The target is a DUF3764 domain-containing protein.

Target sequence: MTETTVLDFRLSNSFEEYRDHMNAPEQQAMFAQMGVSTFYIGVCKDDPTRATVMFQGPENVLHDVFINPETKPVVEASGHVYDGTVITRWLA

Starting nanobody, numbered sequentially along the chain: EVQLVESGGGLVQPGGSLRLSCVGSGRGVFLSARGWYRQAPGQEPEFLARIEVSGEINYADSVKGRFTISRDLAKSTVYLQMDYLKPEDTAVYYCNANNDLFGINAWGQGTQVTVSS

Computed backbone of the complex, before any changes:
Amino acid sequence: MTETTVLDFRLSNSFEEYRDHMNAPEQQAMFAQMGVSTFYIGVCKDDPTRATVMFQGPENVLHDVFINPETKPVVEASGHVYDGTVITRWLA
Amino acid sequence: EVQLVESGGGLVQPGGSLRLSCVGSGRGVFLSARGWYRQAPGQEPEFLARIEVSGEINYADSVKGRFTISRDLAKSTVYLQMDYLKPEDTAVYYCNANNDLFGINAWGQGTQVTVSS
Repeated sequence: MTETTVLDFRLSNSFEEYRDHMNAPEQQAMFAQMGVSTFYIGVCKDDPTRATVMFQGPENVLHDVFINPETKPVVEASGHVYDGTVITRWLA
Repeated sequence: EVQLVESGGGLVQPGGSLRLSCVGSGRGVFLSARGWYRQAPGQEPEFLARIEVSGEINYADSVKGRFTISRDLAKSTVYLQMDYLKPEDTAVYYCNANNDLFGINAWGQGTQVTVSS
């Protein structure tokens, strides 16, 4: 069964910098190894310090990797402020 | 740097069960395929089981049906459940973390499993 994971978070950099990091070939290869893909990357129109990313992949994988404390420095290298991230999970 | 620590080995009678654990730490551990190998004295190392980052699992024919690999991604931990143990399963068991894309190839120090009556 597949799972959609939606992350809502604050940016410590510009959205352009964040988006370029997420779209980099190395980053996309890492997602592909996990069996996940990004199908939405966006910034809040009314607040450019807020962003949303939506992942599609195997059940539990993105979520369980994200909540692993070892993930925080990797996530924050993109400009995604780890603390305060809101996670929602959807089945289809 | 990825570090791996195995635990759960010990002495067990034939027909018994053991569950090995492999706790990983360090940057990149959650990006790695994880596997189990074993080596008995005077023998070449033997692949047992691997779980890919995506969750795809593969077993060696010699242990299929008796051994089960599983993981807890949130704790960077991989397990090997070993059932119906035989004296020929006696070996040092090693876990491995590998991701060639990021230059990761790490091994634990091993845990001894001894199956004897």

All structures and binding changes described here come from computational prediction, and none has been measured.

## Round 1: L31D + N99S

The starting nanobody is the first parent, meaning the best design so far. Its L31, in CDR1, rests against target M30, and its N99, in CDR3, hydrogen-bonds to target Q33.

After L31D + N99S, the binder is predicted to show a large loss in affinity relative to the parent. The variant cannot be placed reliably on the target. Aspartate probably suits a greasy methionine poorly, and serine may be too short to keep the hydrogen bond.

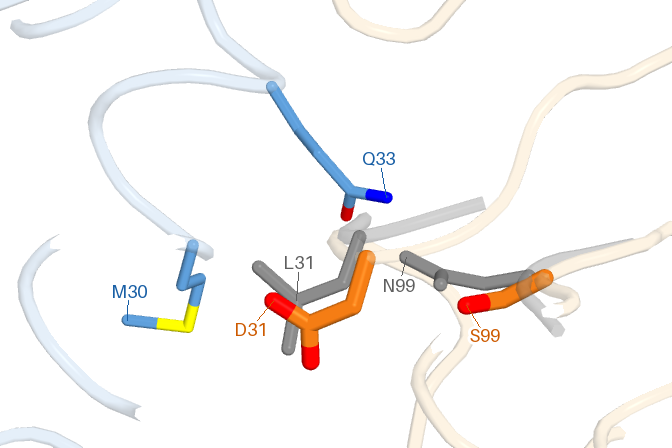
L31D + N99S overlaid on the parent's pose near target M30 and Q33, with old side chains gray, new ones orange and target residues blue. The close-ups each come from a single predicted structure, whose polar contacts are dashed; the discussion ignores those that don't recur across predictions.

## Round 2: G26D + F30E + S54G

In CDR1, the backbone of G26 hydrogen-bonds to target E70, while F30 nestles among target V65, E70, T71 and V74. In CDR2, S54 shares a backbone hydrogen bond with target Q33.

If this combination is tested, it should come out far behind the parent. No dependable binding geometry emerges. Two new carboxylates near target E70 may repel it, and glutamate cannot supply a ring's broad nonpolar face.

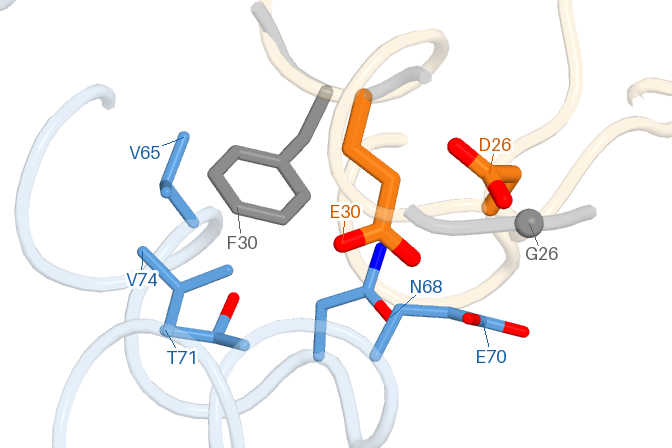
F30E and G26D overlaid on the parent's pose, with target V65, E70, T71 and V74.

## Round 3: F30R + L101Y + F102W

Binder F30 changes along with two CDR3 residues: L101, which lies against target A29 and Q33, and F102, which meets target M30.

The prediction marks this as probably a much worse binder, with no settled position on the target. Arginine brings charge to a largely nonpolar patch, and the two larger aromatics may crowd the target helix carrying M30.

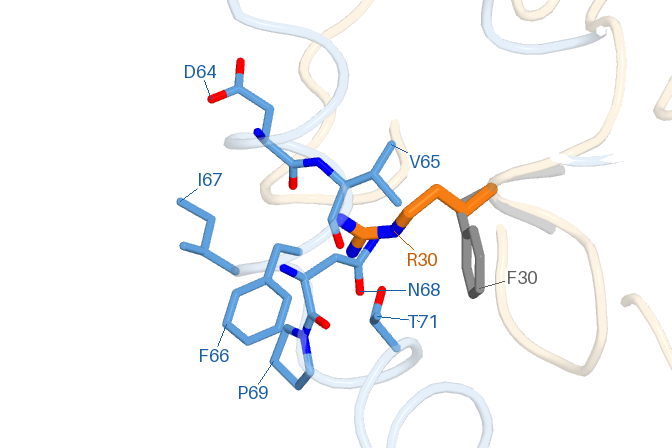
F30R overlaid on the parent's pose, with target D64, V65, N68 and T71.

## Round 4: G26T + F30D

Both substitutions fall in CDR1, replacing the glycine bonded to target E70 and the ring between target V65 and V74.

The takeaway for G26T + F30D is that predicted binding deteriorates sharply. The modelled complex is too uncertain to read. A short, charged aspartate would likely leave the target's valines uncovered, though threonine may also restrict the loop's backbone.

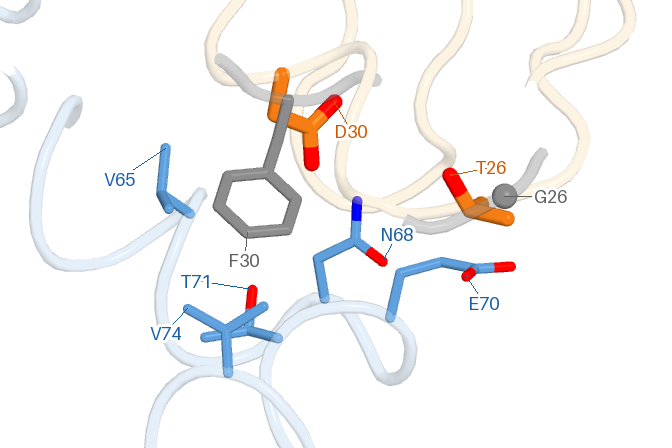
G26T + F30D overlaid on the parent's pose, with target V65, E70 and V74.

## Round 5: F30Y + L31K + F102K

Binder F30 gains a hydroxyl, and lysines replace L31 and F102, the side chains covering target M30.

Introduced into the parent, these substitutions produce a large loss in computed binding, and no trustworthy pose. Flanking a methionine with positive charges is a plausible cause, although the tyrosine's share cannot be separated out.

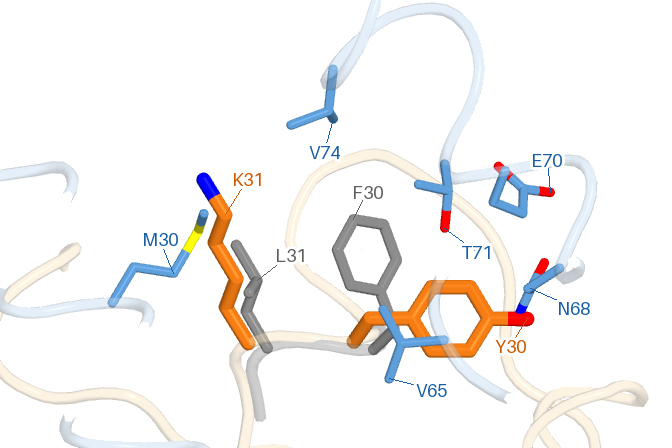
F30Y and L31K overlaid on the parent's pose, with target M30, V65 and V74.

## Round 6: R27L + F30R + V53N

Binder R27, in CDR1, only grazes target E70, P73 and V74, beside the patch that F30 occupies. V53, in CDR2, leans on target Q33 and M34.

In silico, this set should greatly lower affinity for the target. Its contacts cannot be assigned with confidence. Both F30R and V53N put polar groups where nonpolar ones were packed, which probably makes shedding water more costly.

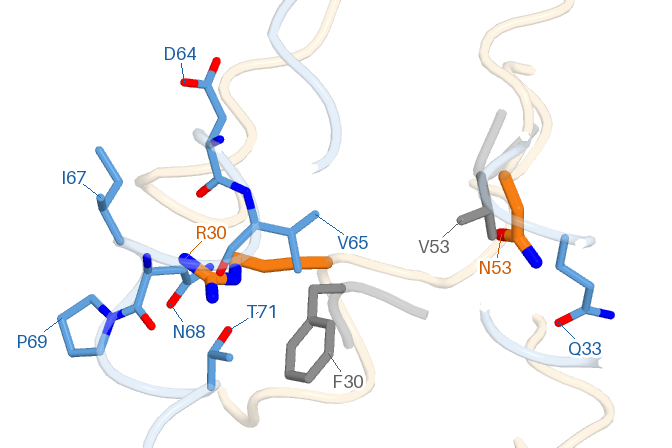
F30R and V53N overlaid on the parent's pose, with target Q33, V65 and T71.

## Round 7: L31T + N99H

This round revisits binder L31, against target M30, and binder N99, hydrogen-bonded to target Q33.

After L31T + N99H, affinity is expected to fall far below the parent's. The binder's placement is again unreliable. Threonine carries no charge but has less nonpolar reach than leucine, and histidine may not reproduce asparagine's bonding geometry.

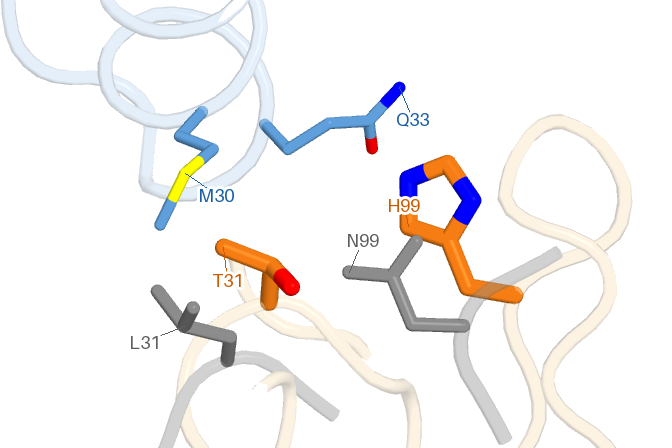
L31T + N99H with target M30 and Q33.

## Round 8: R27W + L31I + S54E

Binder R27 skims the target around P73, L31 contacts target M30, and S54 pairs its backbone with that of target Q33.

If tested, this variant should trail the parent by a wide margin. With no convincing pose, contacts cannot explain why. Isoleucine keeps leucine's greasiness but branches closer to the backbone, and the bulky tryptophan or charged glutamate could equally be responsible.

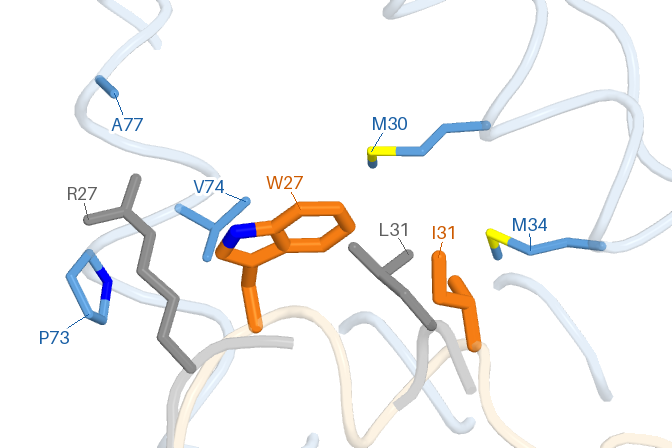
R27W and L31I with target M30, M34, P73 and V74.

## Round 9: L31T + V53T + S54D

Binder L31, V53 and S54 all face one target helix, between them touching its M30, Q33 and M34.

The computed verdict is probably a much weaker binder, lacking a well-defined pose. Each substitution adds polarity opposite a methionine-rich surface that likely prefers hydrocarbon. The starting design remains the parent.

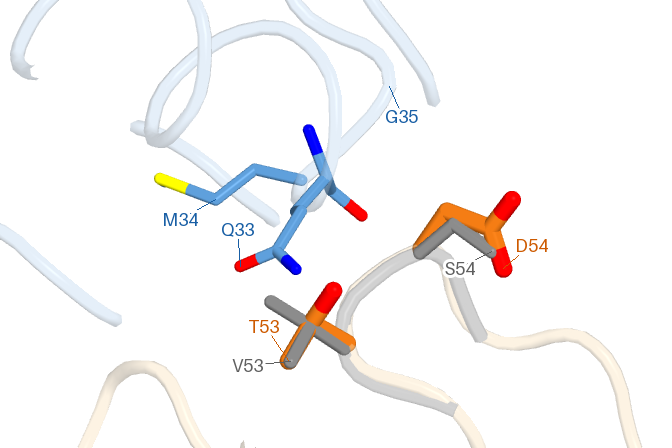
V53T and S54D overlaid on the parent's pose, with target Q33, M34 and G35.

## Round 10: R27G + E52A

Two charged binder side chains are trimmed: R27, which brushes target E70, P73 and V74, and E52 in CDR2, which has no lasting target contact.

Here the takeaway is that predicted binding improves, and R27G + E52A is carried forward. Neither new residue steadily touches the target, but binder L31 now reaches target M34 as well. Smaller side chains may let the loops settle differently, though either substitution could account for that.

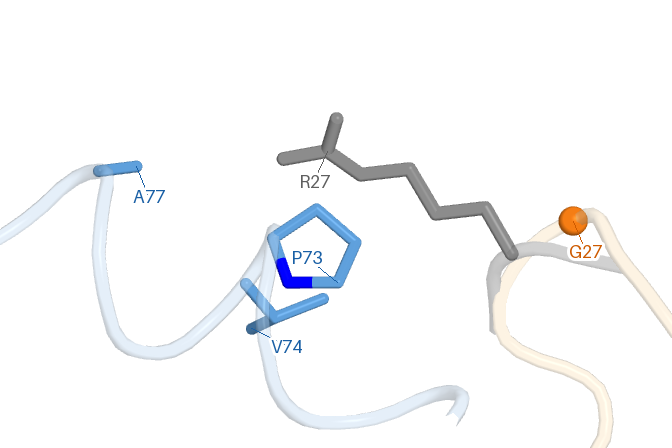
R27G with target P73, V74 and A77.

## Round 11: F30Y + L31M + L101G

In the new parent, F30 still sits between target V65 and V74, L31 spans target M30 and M34, and L101 meets target Q33.

Introduced into this parent, the trio produces a steep drop in predicted binding. No reliable complex results. Glycine removes a packing side chain altogether, and even the milder tyrosine and methionine may disturb a close fit.

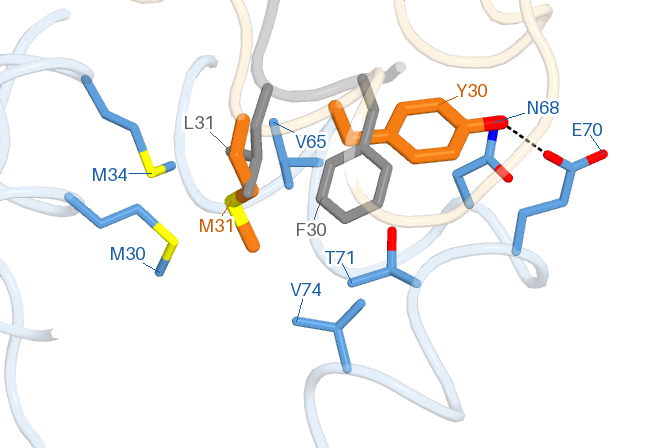
F30Y and L31M with target M30, M34, V65 and V74.

## Round 12: G28R + F102V

Binder G28, in CDR1, makes no consistent contact with the target, whereas F102 presses against target M30.

In silico, G28R + F102V should raise affinity, and the variant becomes the parent. R28 lies against target V74, and binder S54 gains packing with target M34. Meanwhile V102 hardly reaches target M30, binder L31 leaves both target methionines, and binder V53 leaves target Q33. Arginine's long aliphatic stem may add enough to offset these losses, but neither substitution is tried alone.

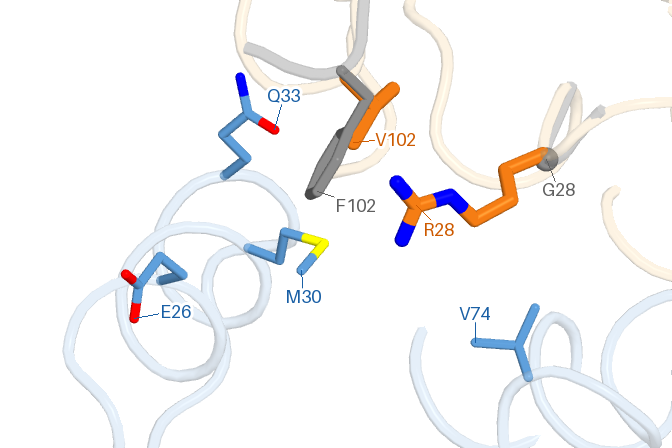
G28R + F102V with target M30, Q33 and V74.

## Round 13: G26D + S54T + L101I

The parent's G26 hydrogen-bonds through its backbone to target E70, S54 touches target M34, and L101 covers target A29 and Q33.

After these substitutions, the binder is predicted to lose much of its affinity, and its pose becomes uncertain. Aspartate may repel target E70, while threonine and isoleucine add branching near the backbone, where room may be limited.

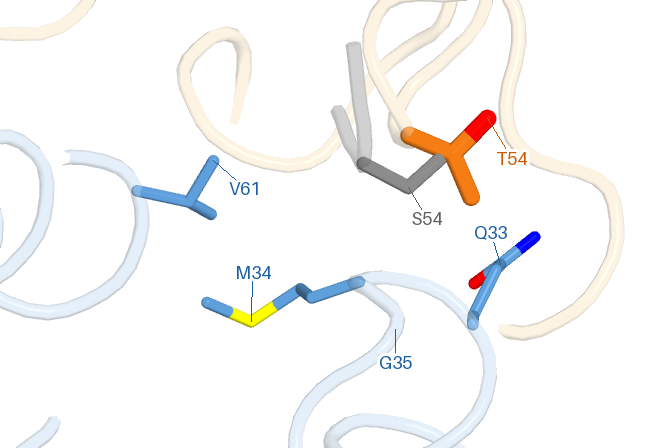
S54T with target Q33, M34, G35 and V61.

## Round 14: G26T + R28Y + L101V

Binder G26, bonded to target E70, and L101, on target A29 and Q33, now change together with R28, the partner of target V74.

Put to the test, this variant should finish well behind the parent. T26 loses the hydrogen bond, Y28 stays on target V74, and V101 touches target A29, M30 and Q33. Binder F30 trades target V74 for N68, and binder L31 gains target M30 and V65. Binder S54 and framework L73 lose target M34 and V65, respectively. Such scattered changes suggest that the interface shifts into a poorer fit.

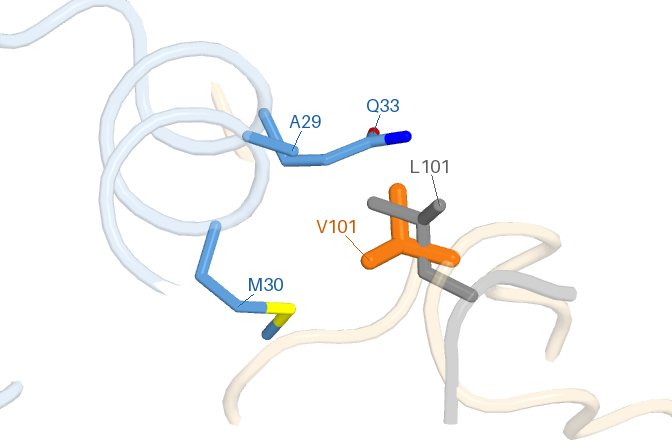
L101V with target A29, M30 and Q33.

## Round 15: A33P + D100P + V102F

Binder A33 in CDR1 and D100 in CDR3 have no persistent target contacts. V102, which just brushes target M30, returns to phenylalanine.

The prediction reads as probably a better binder, and all three substitutions are kept. F102 and L31 regain target M30, and F30 adds target N68, although G26 loses its bond to target E70. Neither proline steadily contacts the target. They may stiffen the loops in a useful shape, but the restored ring could also explain the gain.

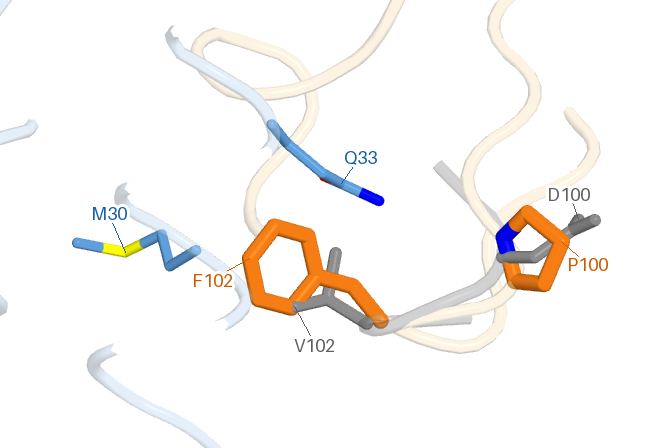
V102F and D100P with target M30 and Q33.

## Round 16: F30Y + L101F

The parent's F30 contacts target V65, N68, E70, T71 and V74, and its L101 spans target A29, M30 and Q33.

The takeaway for F30Y + L101F is that modelled binding deteriorates severely. Y30 loses target N68 and V74, and F101 retains only target A29. Both larger side chains touch less of the target, suggesting that shape matters more here than bulk.

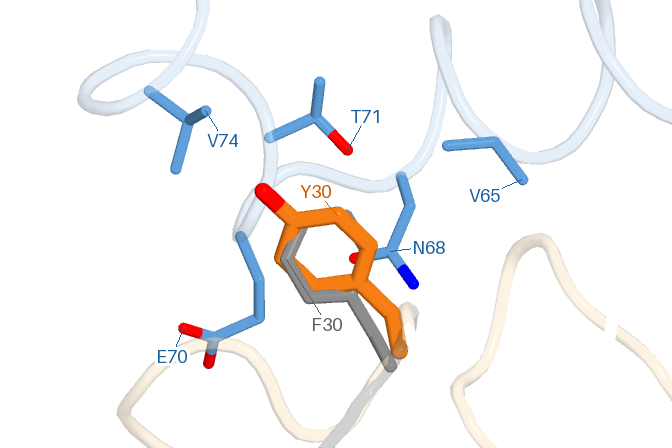
F30Y with target V65, N68, E70, T71 and V74.

## The final design and what the target favors

The best design is the round 15 variant, carrying R27G + G28R + A33P + E52A + D100P. It is predicted to bind far better than the start, with a confidently modelled interface.

Final sequence: EVQLVESGGGLVQPGGSLRLSCVGSGGRVFLSPRGWYRQAPGQEPEFLARIAVSGEINYADSVKGRFTISRDLAKSTVYLQMDYLKPEDTAVYYCNANNPLFGINAWGQGTQVTVSS

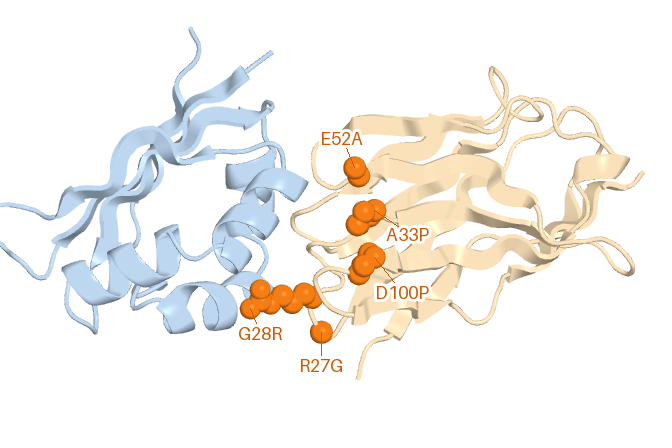
The whole final complex, with the target pale blue, the binder pale orange and side chains that differ from the start as orange spheres.

The predictions favor nonpolar cover for two helical patches. On one, binder F30 fits among target V65, N68, E70, T71 and V74, with binder R28 also against V74. The binder's framework helps here: L73 packs against target V61, D64 and V65, A74 meets target I67, and both backbones join binder S76 in hydrogen-bonding to target N68. These framework positions are never varied.

On the other patch, the favored binder places L31, L101 and F102 around target M30, keeps the small V53 and S54 against target M34, and offers N99 as a hydrogen-bond partner to target Q33.

Because substitutions always come in groups, preferences at single positions remain inferences. The predictions favor keeping phenylalanine at binder position 30, leucine at 31 and 101, and glycine at 26. They disfavor charge or added polarity at the nonpolar contacts, and even close analogues at 30, 31 and 101 appear only in losing variants. Every substitution that remains in the final design falls where the original residue had little or no target contact, so the favored approach is to preserve the nonpolar core and adjust the loops around it.